# Shaping a nanobody against a RelE/ParE family toxin

The starting design is a 118-residue nanobody set against the helices of a type II toxin-antitoxin system RelE/ParE family toxin from Oscillospiraceae, possibly one domain of the full protein. All structures and binding outcomes here come from computation, not measurement.

Target: MKYNVVFEQLAENDLTDIFEYICNKLHEPETAVRIYRSLKKDILSLETMPFRFALLEEKPYKSMGVRCIAIENYTAFYIPDNNTKTVHILRVLYNRRDWQAIL

Starting nanobody: EVQLVESGGGLVQPGGSLRLSCTASGMIFNILIMGWYRQAPGNQRELAATIRKYRPPKYADSVKGRFTISRDKNTVYLQMNSLKPEDTAVYYCHLFVRAPSIPAEQYWGQGTQVTVSS

In silico complex, binder last:
């Protein structure tokens, strides 16, 4: 079963912010492109078996159905919806610190 | 295919000004960031300035207050004022885009020489 993976605007902004940060710190857009592509590729893997990762333990995120996938130094937060066959990518954050204040 | 056409480089005296432009043509779906990088002989390439929608432009500390990046549709500009010999470099236009079938692509201009000397 294949789900439609949809990046919400905040997640798209997060990914672009990551690219921009790497360019500004390292002056290496080739590295920034590689990391951006790797993040999207791994997040797009959620088109299959999107329930394979555990729900977040904290409320209200558990009841909302929020799950996360760890990708190197980043964490993507998402909600799979079986009724619409859609995976909503909510945020992509460096390190999991402060996600409760941001999410 | 996407092509970048750069112009506006040249020789200028210290304190002078130049305006670089870079026009992107071809099938371009979503330009996320446009920017200018520069490379002097014997040095690593460095980011001079970037521009993206809904964010203030970003500049390297070495050019803040002297360079201004701006965008009109698929054309990015770099207004370079109060030029110094240290600004001598090849300047490269850079695009970061999202394409429908590939998560991201980048494109580089061929480079335009900027020379600041007495």
């Amino acid at each position: 079963m294949k789900y439609n993976v949809v990046f919400e605007q905040l997640a798209e902004n997060d990914l672009t912010d990551i690219f921009e940060y790497i360019c500004n710190k390292l002056h290496e857009p080739e590295t920034a492109v590689r990391i951006y592509r790797s993040l999207k590729k791994d997040i797009l893997s959620l088109e299959t078996m999107p329930f394979r990762f555990a729900l977040l333990e904290e409320k209200p995120y558990k009841s909302m159905g929020v799950r996360c996938i760890a990708i190197e130094n980043y964490t993507a937060f998402y909600i799979p919806d079986n009724n619409t066959k859609t995976v909503h990518i909510l945020r992509v954050l460096y390190n999991r610190r402060d996600w409760q204040a941001i999410l | 295919e996407v092509q970048l056409v750069e112009s506006g480089g040249g020789l200028v005296q210290p304190g002078g000004s130049l305006r670089l432009s870079c026009t992107a043509s071809g099938m371009i779906f979503n330009i996320l960031i446009m920017g200018w990088y520069r490379q002097a002989p014997g040095n690593q390439r460095e980011l001079a300035a970037t521009i993206r929608k809904y964010r203030p432009p970003k500049y390297a500390d070495s050019v803040k207050g002297r360079f201004t990046i701006s965008r009109d549709k698929n054309t990015v500009y770099l207004q370079m004022n109060s030029l110094k010999p240290e600004d001598t470099a090849v300047y490269y236009c850079h695009l970061f885009v999202r394409a429908p079938s590939i998560p991201a692509e980048q494109y580089w201009g061929q480079g335009t020489q900027v020379t600041v000397s007495s």

With each chain numbered sequentially, the binder's Ile33 in CDR1 rests on the target's Thr16, Phe19 and Glu20. In CDR2, Arg52 forms salt bridges with the target's Asp17 and Glu20, and Arg55 with Asp17. CDR3 lies along the target's Val33, Tyr36, Arg37 and Lys40, with Phe96 also reaching Phe19. The binder's framework meets the target from Cys23 to Glu30.

Each candidate is made from the running best and compared with it.

## 1. E105K

What happens when CDR3's Glu105 has its charge reversed? The swap is predicted to diminish binding sharply. The glutamate only grazes the target's Arg37, yet with lysine no reliable pose emerges. A positive charge beside that arginine plausibly turns attraction into repulsion. The starting design remains the running best.

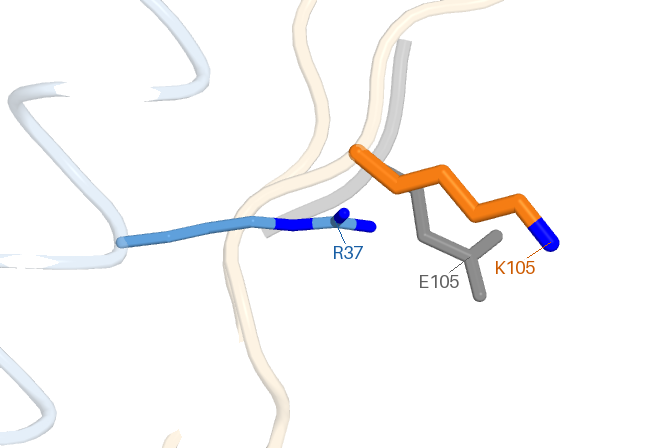
E105K near the target's Arg37, laid onto the earlier pose, with the old side chain gray, the new one orange and target residues blue. Dashes in these pictures mark polar contacts in a single prediction; a bond that most other predictions lack is treated as absent in the text.

## 2. I33S

How does a small, polar serine do in place of CDR1's Ile33? The modelled interface deteriorates severely. Isoleucine covers the target's Thr16, Phe19 and Glu20, while the serine candidate cannot be placed with confidence. Serine probably offers too little hydrophobic surface for this patch, and Ile33 stays.

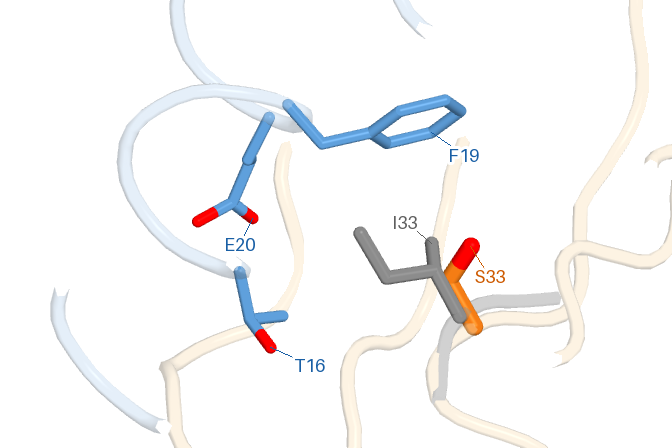
I33S laid onto the earlier pose, beside the target's Thr16, Phe19 and Glu20.

## 3. R98G/I102T

What follows when CDR3 trades Arg98 for glycine and Ile102 for threonine? The pair is predicted to boost binding greatly and becomes the running best.

Arg98 has a salt bridge to the target's Glu12 but sits near the like-charged Lys40, and Ile102 merely brushes Arg37. Neither replacement holds a steady contact. Elsewhere, the binder's Leu32 gains the target's Tyr36, and Arg52 hydrogen-bonds to the Asn13 backbone. The binder's Tyr37 leaves His27 and Pro29 to bond with Asn24, while Arg45 loses its bridge to Glu30. Less repulsion and a freer loop may let the nanobody resettle, though neither swap can be credited alone.

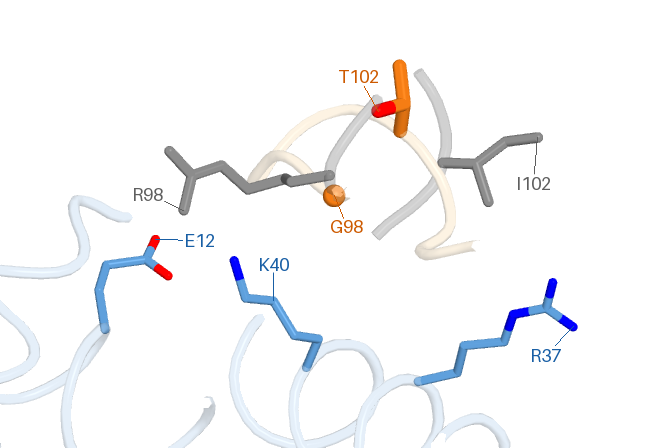
R98G/I102T with the target's Glu12, Arg37 and Lys40.

## 4. R55V/F96M

How do valine at CDR2's position 55 and methionine at CDR3's position 96 fare together? The modelled interface deteriorates badly, leaving no dependable pose. Valine cannot reproduce Arg55's salt bridge to the target's Asp17, and methionine lacks the ring that Phe96 sets against Phe19 and Tyr36. Either loss could be responsible, and both swaps are dropped.

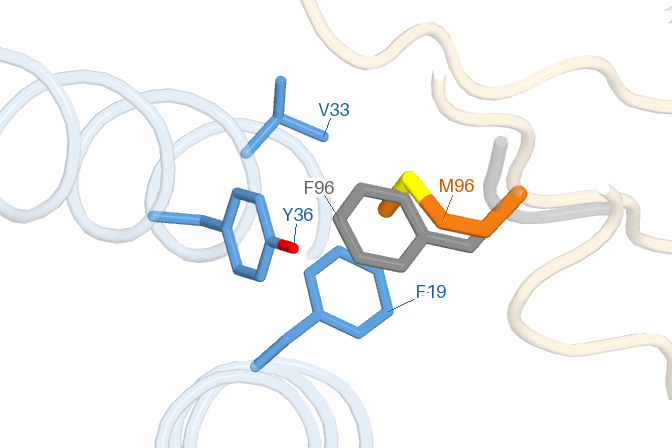
F96M laid onto the earlier pose, with the target's Phe19, Val33 and Tyr36.

## 5. L32K

What does lysine do in place of CDR1's Leu32? Predicted binding is about unchanged. Like leucine, lysine leans on the target's Tyr36. It adds a salt bridge to Glu12 but brings its charge close to Lys40, and these effects may cancel. The running best keeps Leu32.

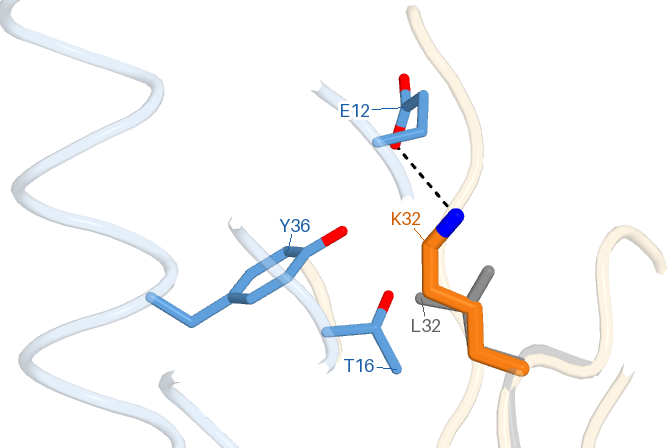
L32K with the target's Glu12, Thr16 and Tyr36.

## 6. E105L

How does a hydrophobic leucine serve at the binder's position 105? It is predicted to diminish binding heavily and is set aside. In the running best, Glu105 now forms a salt bridge with the target's Arg37. Leucine instead nestles against Val33, Tyr36 and Arg37, and Pro103 gains a backbone bond to Arg37. However, the binder's Ala104 loses its own bond there, and both Ala104 and Leu32 leave Tyr36. Taken with E105K, this suggests that the negative charge matters.

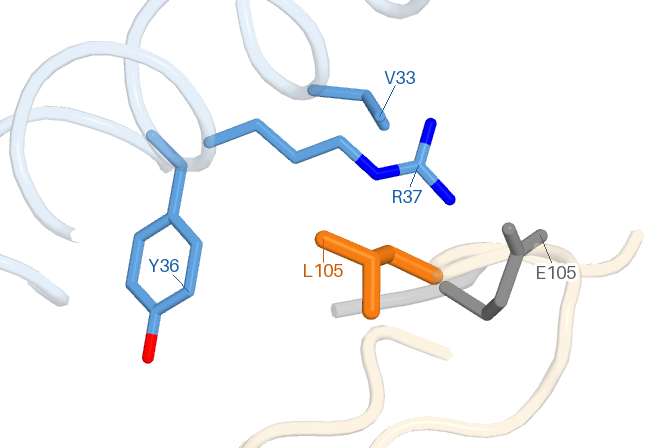
E105L with the target's Val33, Tyr36 and Arg37.

## 7. R52S/F96L

What if the binder's Arg52 becomes serine and Phe96 becomes leucine? The modelled interface deteriorates steeply, with no trustworthy pose, so neither swap is kept. Arg52 bridges to the target's Asp17 and Glu20, touches Thr16 and bonds to the Asn13 backbone. Serine has neither that reach nor that charge. Leucine also removes the ring facing Phe19 and Tyr36, so the blame cannot be divided.

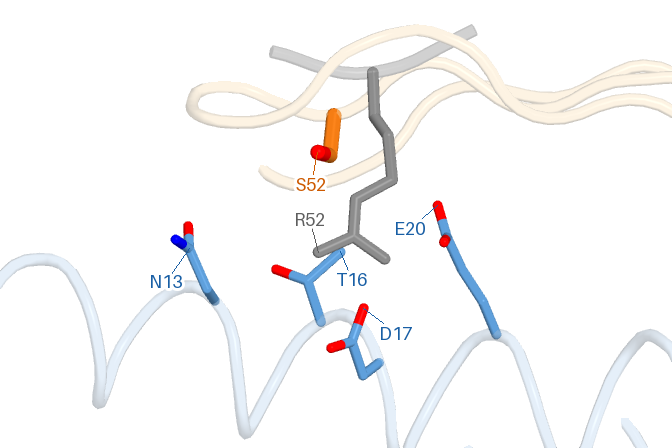
R52S with the target's Asn13, Thr16, Asp17 and Glu20.

## 8. R52T/R55L

Where does CDR2 stand with threonine and leucine replacing its arginines? This candidate is predicted to diminish binding drastically and finds no convincing pose. Phe96 is intact this time, so the CDR2 changes are enough to do the damage. The target's acidic Asp17 and Glu20 probably need positive partners, although neither arginine is tested alone. Both stay.

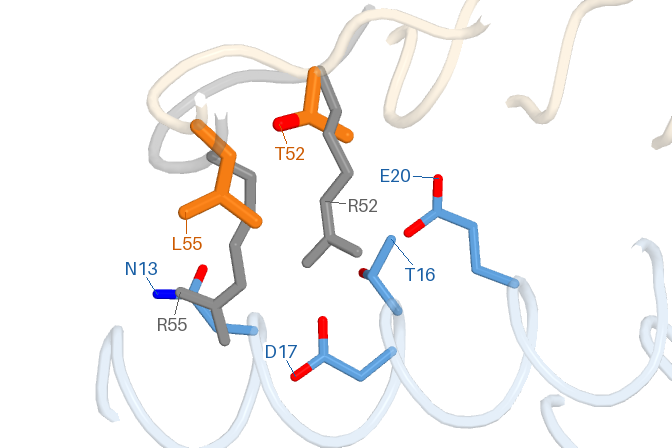
R52T/R55L laid onto the earlier pose, with the target's Asn13, Thr16, Asp17 and Glu20.

## 9. F29S

What comes of replacing CDR1's Phe29 with serine? The modelled interface improves, and this candidate becomes the running best. Neither side chain has a lasting contact with the target, so contacts do not explain the gain. An indirect effect on the shape of CDR1 is possible.

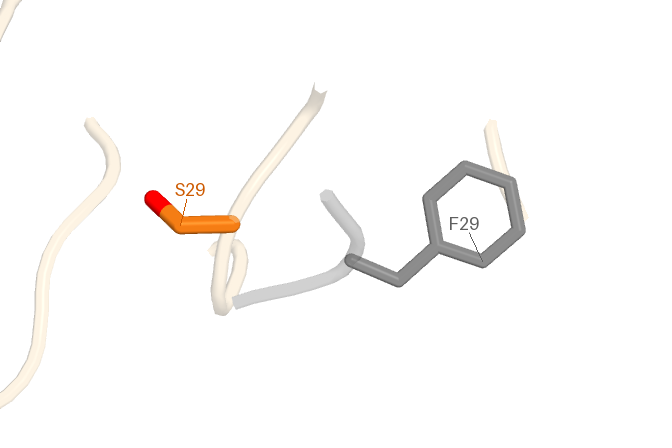
F29S, with no target residue close enough to be drawn.

## 10. A99G

What is the effect of trimming CDR3's Ala99 to glycine? The swap is predicted to boost binding and is carried forward. Alanine hardly reaches the target's Lys40, whereas glycine makes backbone hydrogen bonds with Tyr36 and Lys40. Without the methyl group, the loop can probably bend closer to the helix. This seems to outweigh the binder's Arg52 losing its packing against Glu20.

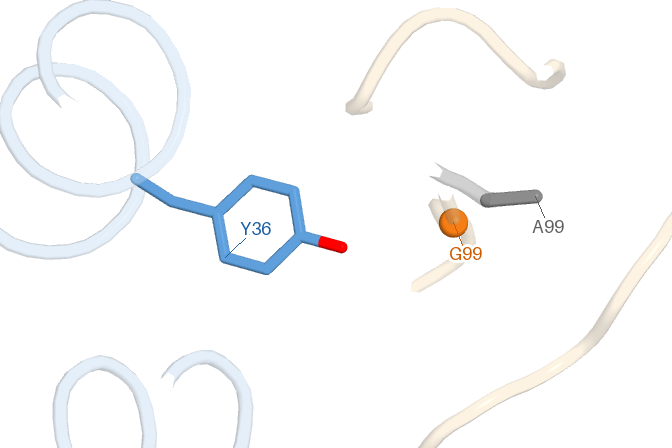
A99G with the target's Tyr36.

## 11. R55K/P103Y

How does the binder respond to lysine for Arg55 and tyrosine for Pro103? The modelled interface holds about level, and the running best stands. Lysine preserves the salt bridge to the target's Asp17, suggesting that either positive side chain can serve. Pro103 only skims Lys40, and tyrosine finds no steady partner. Other contacts are traded: the binder's Thr102 settles against Lys40 and Lys41, for example, while Gly99 loses its bond to Tyr36 and Pro100 leaves Phe7.

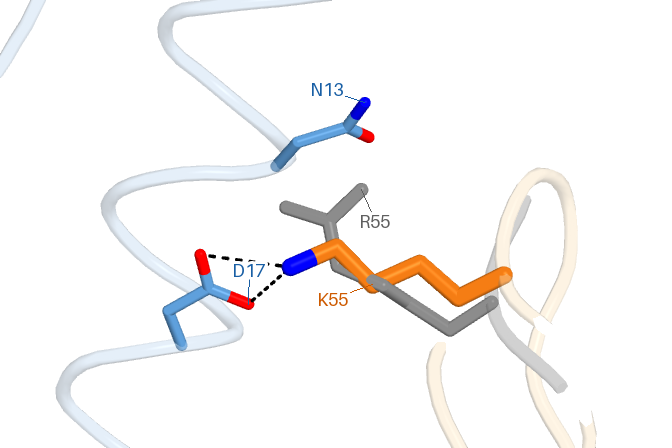
R55K with the target's Asn13 and Asp17.

## 12. A104L

What happens when CDR3's Ala104 grows into leucine? The modelled interface deteriorates markedly, so alanine stays. Leucine retains the contact with the target's Tyr36 and the backbone bond to Arg37, and adds packing against Arg37. Farther away, the binder's Tyr37 moves from Asn24 to Pro29, His94 loses Phe19, and other framework residues pick up Cys23 and His27. The added bulk may lever the nanobody into a less favorable position.

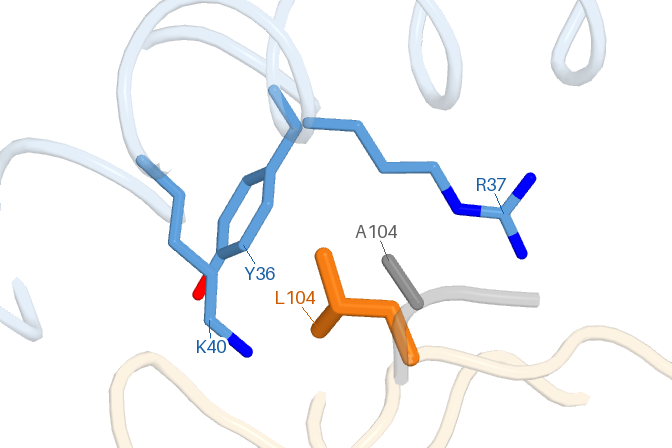
A104L with the target's Tyr36, Arg37 and Lys40.

## 13. L32F

How does an aromatic ring do at the binder's position 32? Phenylalanine is predicted to diminish binding substantially and is not retained. It lies against the target's Glu12 instead of Tyr36. The binder's Pro100 loses Glu12, while Thr50 loses its hydrogen bond to Glu20 and Lys58 its packing there. Leucine and lysine both maintain the Tyr36 contact, so a rigid ring may fit this space less well than an aliphatic chain.

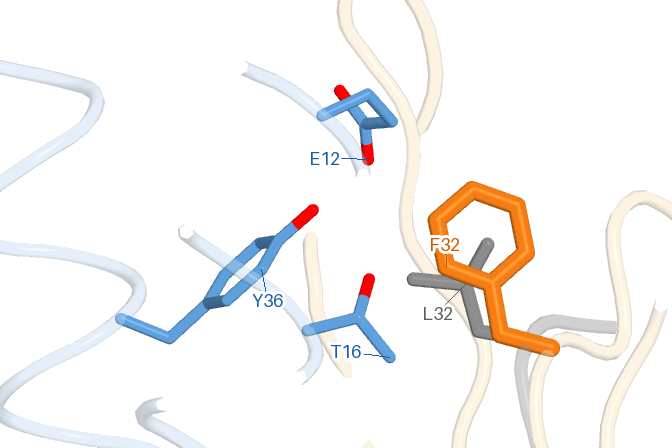
L32F with the target's Glu12, Thr16 and Tyr36.

## 14. T50Y/F96I

What results from tyrosine at CDR2's position 50 with isoleucine at CDR3's position 96? The pair is predicted to diminish binding severely, no credible pose forms, and it is discarded. Thr50 hydrogen-bonds to the target's Glu20, where tyrosine may be too large. Isoleucine removes the ring against Phe19 and Tyr36. Every candidate lacking Phe96 fares badly, but each carries a second swap, so the ring's importance remains an inference.

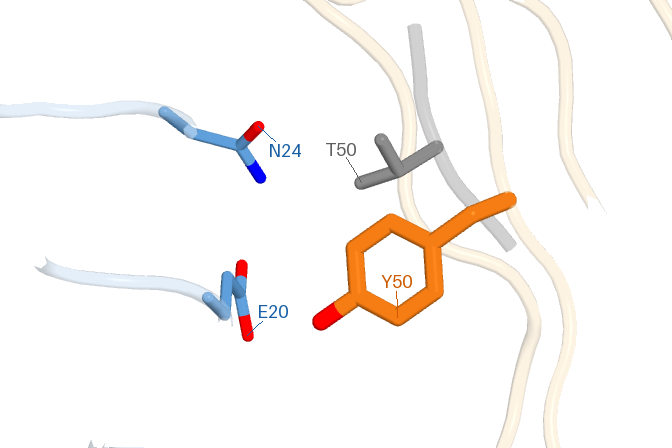
T50Y with the target's Glu20 and Asn24.

## 15. S101L

What does leucine bring in place of CDR3's Ser101? Predicted binding stays much the same. Both residues make only glancing contact with the target's Lys40, so the larger side chain apparently finds little to bury itself against. The running best keeps serine.

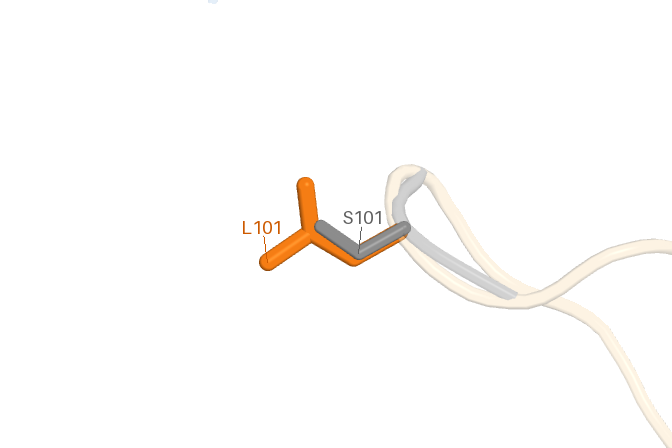
S101L, with no target residue close enough to be drawn.

## 16. G99A/T102I

What if the binder's positions 99 and 102 return to their starting residues? The modelled interface deteriorates, and the running best is unchanged. Alanine gives up Gly99's backbone bonds to the target's Tyr36 and Lys40, and isoleucine gives up Thr102's to Lys40. The neighboring Pro100 loses Phe7 and its own bond to Lys40, though Arg52 regains its packing on Glu20. The result agrees with the gain from A99G, while threonine's separate contribution remains unknown.

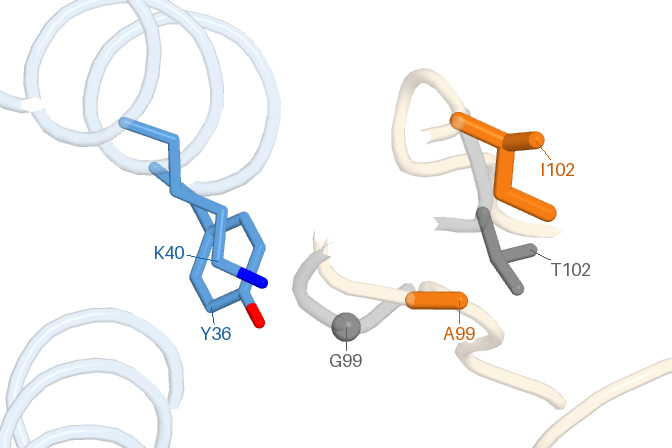
G99A/T102I with the target's Tyr36 and Lys40.

## 17. I33P

How does proline compare with CDR1's Ile33? It is predicted to diminish binding strongly and is left behind. Proline still touches the target's Thr16, Phe19 and Glu20. Yet the binder's Leu32 loses Tyr36, and its Tyr37 shifts from Asn24 to His27 and Pro29. Proline's constrained backbone may distort the seating. Together with I33S, this suggests a need for both hydrophobic bulk and an ordinary backbone.

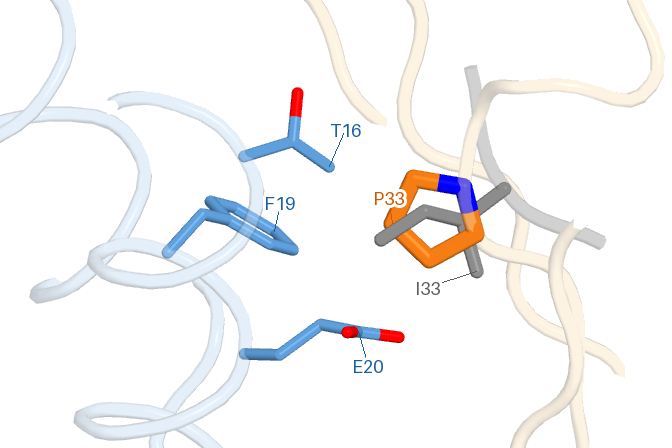
I33P with the target's Thr16, Phe19 and Glu20.

## What this target wants from a binder

The best design overall is candidate 10, carrying F29S/R98G/A99G/I102T. Its modelled interface is confident and greatly improved over the start.

Final nanobody: EVQLVESGGGLVQPGGSLRLSCTASGMISNILIMGWYRQAPGNQRELAATIRKYRPPKYADSVKGRFTISRDKNTVYLQMNSLKPEDTAVYYCHLFVGGPSTPAEQYWGQGTQVTVSS

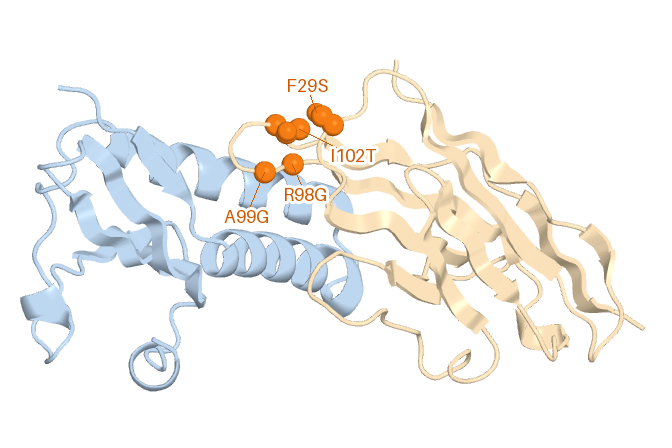
The final complex, with the target pale blue, the binder pale orange and side chains that differ from the start as orange spheres.

The predictions favor a hydrophobic center over the target's Phe19 and Tyr36, supplied by the binder's Ile33, Leu32 and probably the ring of Phe96. Beside it, the acidic Asp17 and Glu20 are matched by the binder's positive Arg52, Lys58 and arginine or lysine at 55, with Thr50 adding a hydrogen bond. The target's Arg37 calls for the opposite charge, provided by Glu105.

Along the target's Tyr36 to Lys40, the predictions favor a CDR3 with small residues that bond through the backbone, notably Gly99 and Ala104, supported by Pro100 and Thr102. The binder's Ser29 is preferred to phenylalanine for reasons the contacts leave open, and position 101 tolerates leucine.

The predictions argue against stripping CDR2 of its arginine charges, replacing Glu105 with lysine or leucine, putting serine or proline at the binder's position 33, and adding a ring at 32 or bulk at 104. A new local contact is not enough: several swaps gain one while the modelled interface as a whole deteriorates.